Mutating a minibinder against molybdopterin adenylyltransferase

The target was molybdopterin adenylyltransferase from Corynebacterium.

Target sequence: MVDQSLAKNEATRAAVIVSSHRVQTGVKPNHAGALAKEMLAASGYAVDEPRVIGEGRDDVSEALDQALATGARIILISGGTGCGPTDYTPEVAMERIHVRLTGVETQVLLAGLASSSKAGLSRAVIGLTSREPDATLIVTAPSSAGGVRDTLGVVLPLVDSITRKLAGC

Starting binder sequence: SEEAKRALTKLYQDIAIDIRAKVGNLEDIDEEELEAMSEEQKADVKALAESYKQLDAFVKAVYQYLMALLNQ

All structures and effects on binding described here were inferred by computation, and none was observed in an experiment.

With I17N in its first helix and E33Y in its second, the binder ranked far below the starting design in predicted binding. Binder Ile17 had rested against target Leu35 and Met39, and binder Glu33 had formed a salt bridge with target Lys118. The variant could not be placed reliably on the target, so there were no new contacts to compare. Setting a polar amide against a hydrophobic patch was a plausible cause, although the two mutations were not separated. The starting design remained the running best.

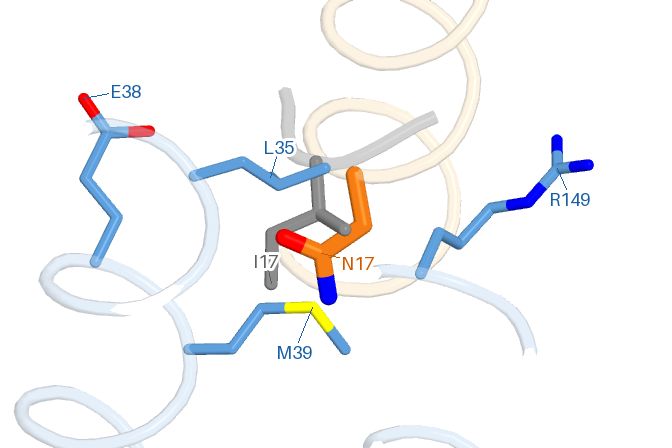
Binder mutation I17N, with the old side chain in gray, the new one in orange, and target Leu35, Glu38, Met39 and Arg149 in blue. Only one of the repeated predictions is pictured each time, with dashes for its possible hydrogen bonds; the text goes by what most predictions agree on, which may be fewer bonds.

Grafting G24Y onto the first helix improved the binder's predicted grip. Gly24 had only grazed target His31 and Ala145, whereas the tyrosine packed against both and against Leu35. Elsewhere, binder Asp18 settled against target Arg149, and the hydrogen bond to target His31 passed from binder Glu27 to Asp28. Binder Ile17 lost its packing against target Leu35, as did binder Arg20 against target Glu38. The ring probably filled space that glycine had left empty, and replacing glycine may also have steadied the helix. G24Y was carried forward.

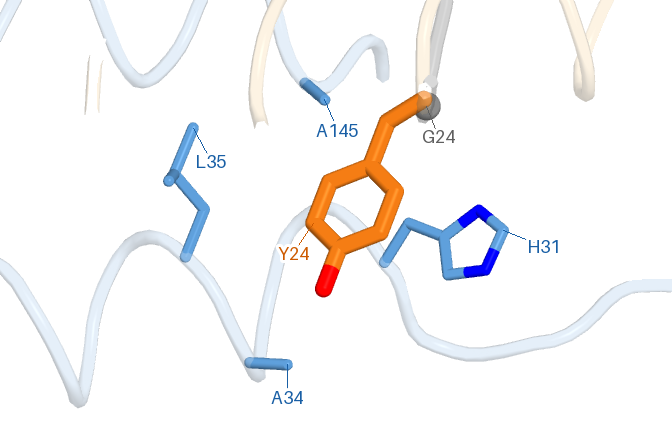
Binder mutation G24Y with target His31, Ala34, Leu35 and Ala145.

N25D, an amide-to-acid mutation at the next position in the binder, strengthened predicted binding. Asn25 had hydrogen-bonded to the backbone of target Gly146, and Asp25 bonded to the backbone of Ala145 as well. These residues begin a target helix, where exposed backbone NH groups and the helix dipole tend to welcome a negative charge. That fit apparently outweighed the loss of packing between binder Ile17 and target Glu38, and between binder Tyr24 and target Leu35. N25D joined G24Y in the running best.

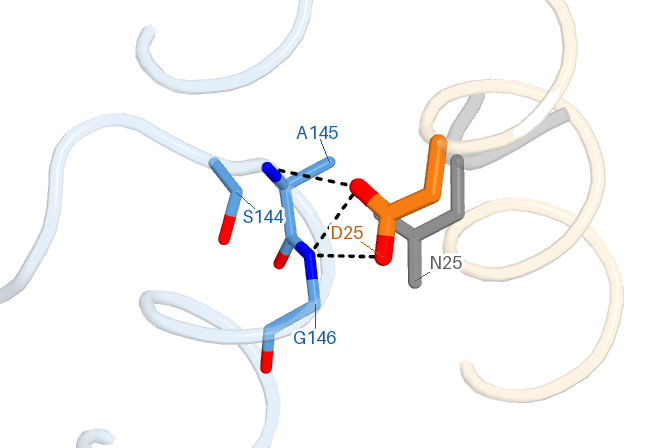
Binder mutation N25D with target Ser144, Ala145 and Gly146.

When E27P was present in the first helix, the binder's modelled hold loosened sharply. Glu27 had made only glancing contact with target His31, and Pro27 made no lasting contact at all. The neighbouring binder Asp28 lost both its hydrogen bond and its packing with His31, although binder Asp25 gained packing against target Ala145. Proline lacks the backbone NH that a helix uses for hydrogen bonding, so it may have distorted the turn that presented Asp28. The mutation was dropped.

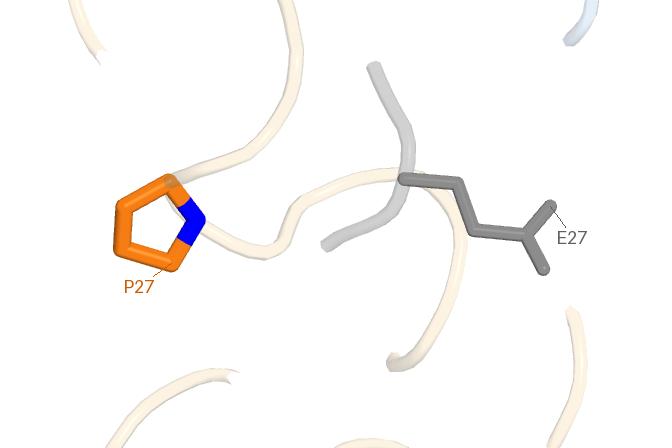
Binder mutation E27P, with the old binder laid onto the new pose and no target residue near enough to be drawn.

With D18N and D28E, both in the first helix, the variant was predicted to rank below the running best as a binder. Binder Asp18 had packed against target Arg149 and formed a salt bridge with it, while Asn18 offered only a hydrogen bond. Binder Glu28 kept the hydrogen bond to target His31 and reached target Lys28 for a salt bridge, but gave up the packing of Asp28 against His31. Binder Glu33 also regained its bridge to target Lys118. Either the lost charge pair at Arg149 or the looser fit at His31 could have been responsible, and neither mutation was kept.

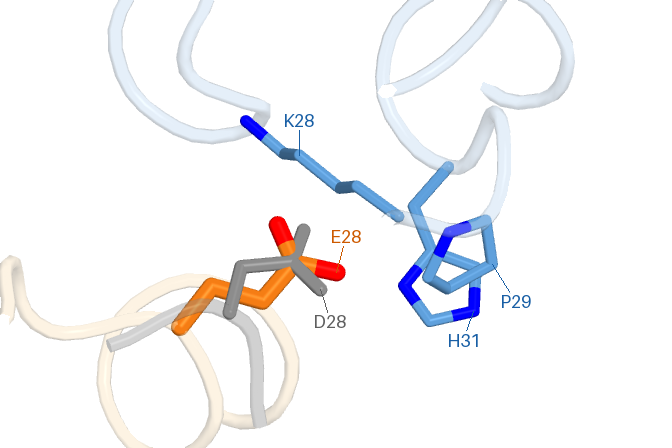
Binder mutation D28E with target Lys28, Pro29 and His31.

Grafting E31P onto the second helix of the running best left its computed grip about the same. Binder Glu31 had had no consistent partner, and the proline lay against target Arg22. Binder Ile17 also recovered its packing against target Glu38. Proline is often tolerated at the start of a helix, which may explain why it did no evident harm here. The added contacts brought no clear benefit, and the running best stood.

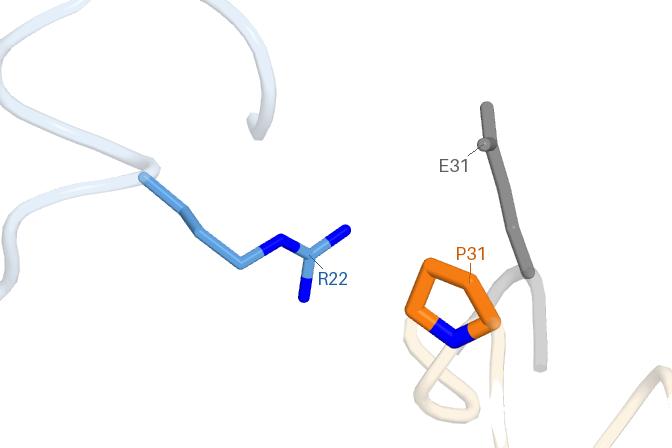
Binder mutation E31P with target Arg22.

E33D, which shortened an acidic side chain in the binder's second helix, left predicted binding essentially as it was. Glu33 had only brushed target Lys118 in the running best, while Asp33 formed a salt bridge with it, and binder Ile17 again met target Glu38. Salt bridges open to water often contribute little, because both charges are already well solvated, and that may have applied here. The mutation was not retained.

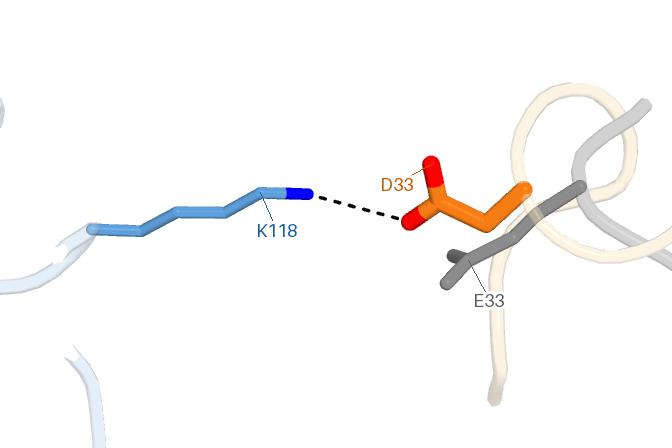
Binder mutation E33D with target Lys118.

With Q13H present in the first helix, the binder's hold was expected to stay much the same. Gln13 had skimmed target Ala42, and His13 made similarly faint contact with Ala42 and Glu38. Packing between binder Ile17 and target Glu38 returned here too. Position 13 appeared to lie at the rim of the interface, where neither side chain engaged enough to matter. Gln13 stayed.

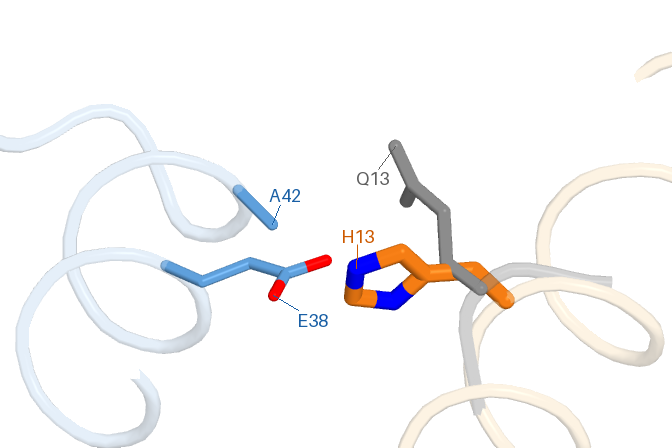
Binder mutation Q13H with target Glu38 and Ala42.

With D30P in the loop between its first two helices, the binder ranked alongside the running best in predicted binding. Asp30 had been in marginal contact with target Arg22, and Pro30 found no stable partner, while binder Glu33 formed its salt bridge with target Lys118. The loop seemed able to accept a more rigid backbone, and the aspartate had probably contributed little. The running best was unchanged.

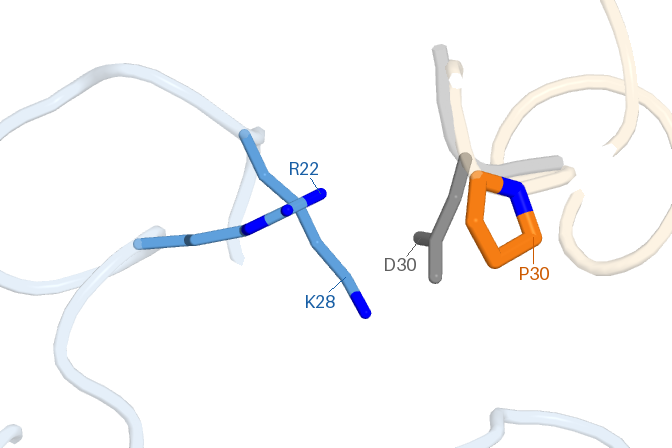
Binder mutation D30P with target Arg22 and Lys28.

Grafting E27N onto the first helix loosened the predicted grip. The light contact of binder Glu27 with target His31 disappeared, and Asn27 made no persistent contact in its place. Binder Ala21 and Asp25 both gained packing against target Ala145, so the contacts alone explained the result poorly. Asparagine removes a negative charge and favors a helix less than glutamate does, and either could have mattered. The variant was set aside.

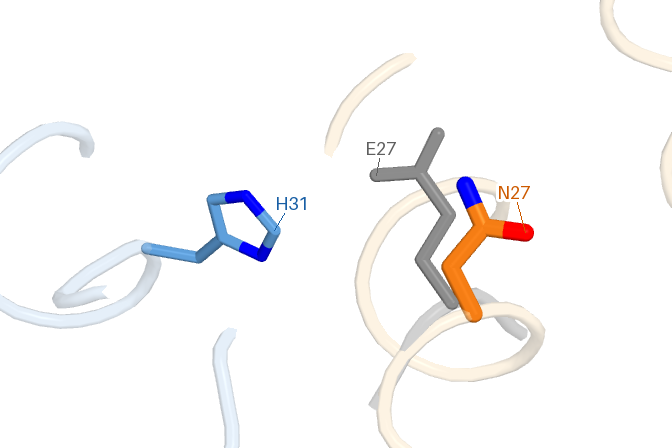
Binder mutation E27N with target His31.

A pair of binder mutations, A21N in the first helix and D30Y in the loop, greatly weakened predicted binding. Asn21 kept the packing of Ala21 against target Arg149 and added a hydrogen bond to the backbone of target Gly146. Tyr30 lost the faint contact of Asp30 with target Arg22. Binder Gln13, Ile17 and Tyr24 gained packing against target Ala42, Glu38 and Leu35, respectively, but binder Asp25 lost its hydrogen bonds to the backbone of Ala145 and Gly146. Asn21 may have displaced Asp25 from that site, though a cost from Tyr30 could not be excluded. Both mutations were discarded.

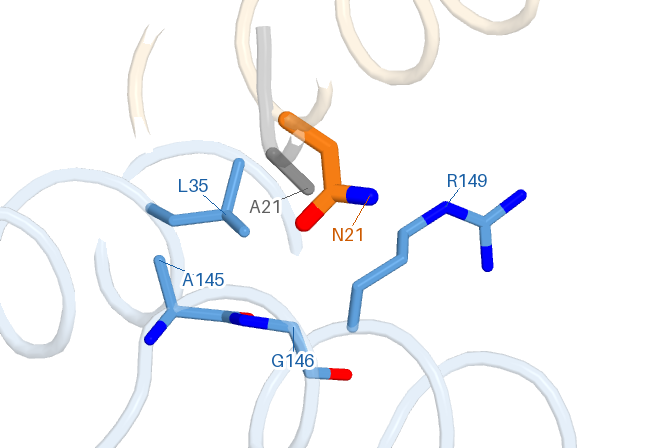
Binder mutation A21N with target Leu35, Ala145, Gly146 and Arg149.

Once D25Q was present in the first helix, the binder's computed hold loosened. Where Asp25 had hydrogen-bonded to the backbone of target Ala145 and Gly146, Gln25 merely leaned on Gly146. The binder shifted on the target, bringing its Gln13 against target Ala42 and its Ile17 and Arg20 against target Glu38. That packing apparently could not replace a short, charged side chain at the start of the target helix. Asp25 was retained.

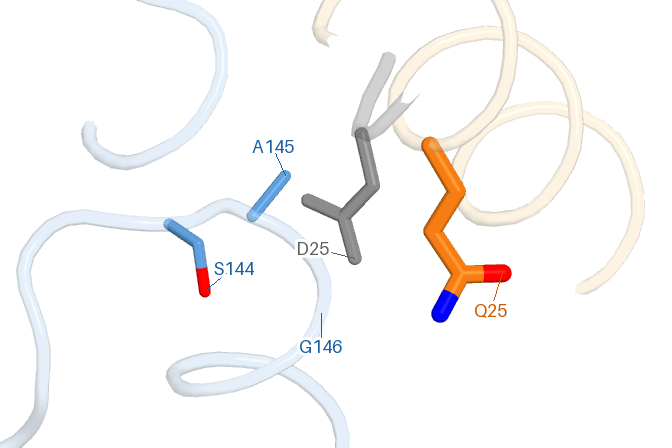
Binder mutation D25Q with target Ser144, Ala145 and Gly146.

With R20Y and D25E in the first helix, the variant fell far below the running best as a predicted binder. The salt bridge from binder Arg20 to target Glu38 gave way to a slight touch from Tyr20. Binder Glu25 lost the backbone hydrogen bonds of Asp25 and scarcely met target Gly146. Packing of binder Tyr24 against target Leu35 and a salt bridge from binder Glu31 to target Arg22 did not compensate. Since glutamate preserved the charge, the lost hydrogen bonds suggested that length mattered at position 25, but the penalty could not be divided between the mutations. Neither was carried forward.

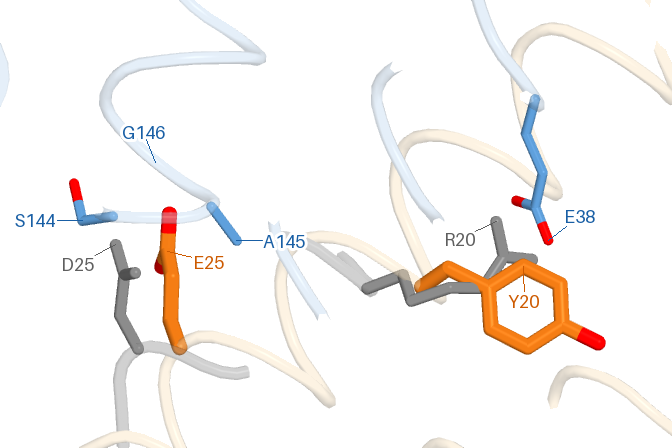
Binder mutations D25E and R20Y with target Glu38, Ser144, Ala145 and Gly146.

Grafting E27Y onto the first helix of the running best weakened its modelled grip. Tyr27 packed against target His31, which Glu27 had only grazed, and no other contact changed, so the contacts did not account for the loss. Proline, asparagine and tyrosine all lacked the charge of glutamate and were all poorer helix formers, which suggested that one of those properties counted for more than direct packing here. Glu27 stayed.

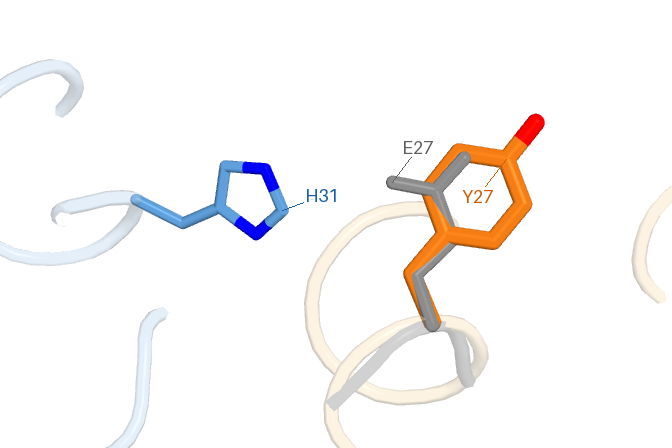
Binder mutation E27Y with target His31.

Y24F, which removed a ring hydroxyl in the binder's first helix, left predicted binding about where it was. Phe24 sat against target His31 and Ala145 just as Tyr24 had. This suggested that the earlier gain from G24Y had depended little on the hydroxyl and that the aromatic ring was enough. The running best kept Tyr24.

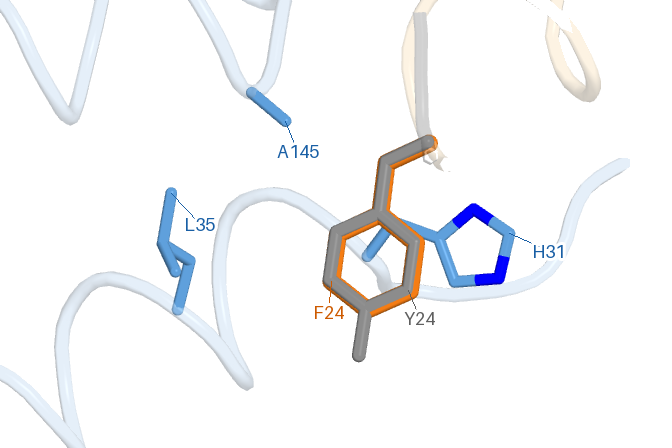
Binder mutation Y24F with target His31, Leu35 and Ala145.

When A16S and R20K were both present in the first helix, the binder's hold was predicted to tighten. Neither Ala16 nor Ser16 made sustained contact with the target. Lys20 preserved the salt bridge that Arg20 had made with target Glu38 and also packed against that residue. A closer fit of lysine was the more visible explanation, but neither mutation was tried alone, and an indirect effect of the serine remained possible. Both were carried forward.

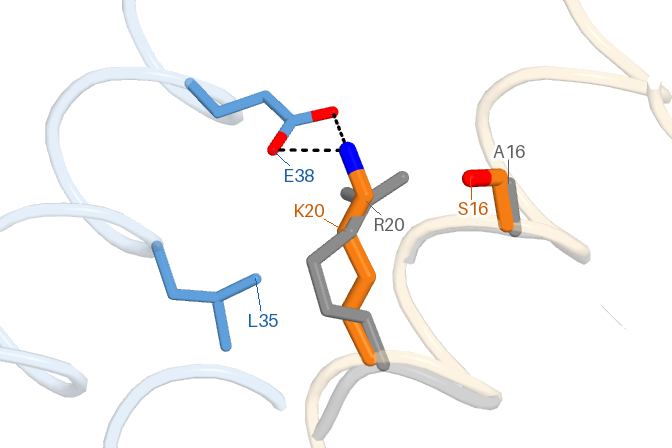
Binder mutations R20K and A16S with target Leu35 and Glu38.

That variant was the best design overall. It carried A16S, R20K, G24Y and N25D, ranked far above the starting design in predicted binding, and had a confidently modelled interface.

Final binder sequence: SEEAKRALTKLYQDISIDIKAKVYDLEDIDEEELEAMSEEQKADVKALAESYKQLDAFVKAVYQYLMALLNQ

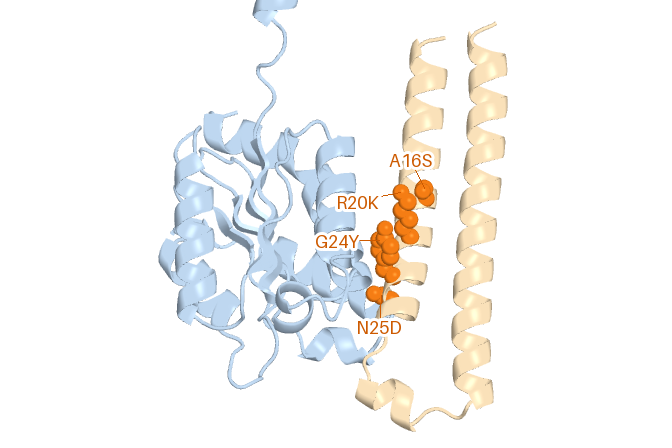
The whole final complex, with the target in pale blue, the binder in pale orange and the side chains that differ from the start as orange spheres.

Against this target, the predictions favored an interface carried by the binder's first helix. The best-isolated preferences were an aromatic ring at position 24, either tyrosine or phenylalanine, against target His31 and Ala145, and an aspartate at position 25 to accept hydrogen bonds from the backbone of target Ala145 and Gly146. In the final model, Tyr24 also reached target Leu35. Around this pair, the favored binder placed hydrophobic Ile17 against target Glu38 and Met39, acidic Asp18 and small Ala21 at target Arg149, and positive Lys20, introduced together with Ser16, at target Glu38. Binder Glu27 and Asp28 met target His31, with Asp28 also lying against target Lys28. Binder positions 13, 30, 31 and 33 each accepted a substitution with little predicted effect, although Glu31 paired with target Arg22 in the final model.

The predictions disfavored glutamine at binder position 25 and every replacement tried for Glu27, above all proline. On the weaker evidence of paired mutations, they also argued against asparagine at positions 17, 18 or 21, tyrosine at 20 or 30, and the longer glutamate at 25 or 28. Overall, they favored filling the space beside target His31 and preserving the short aspartate at the start of the target helix over adding contacts at the rim.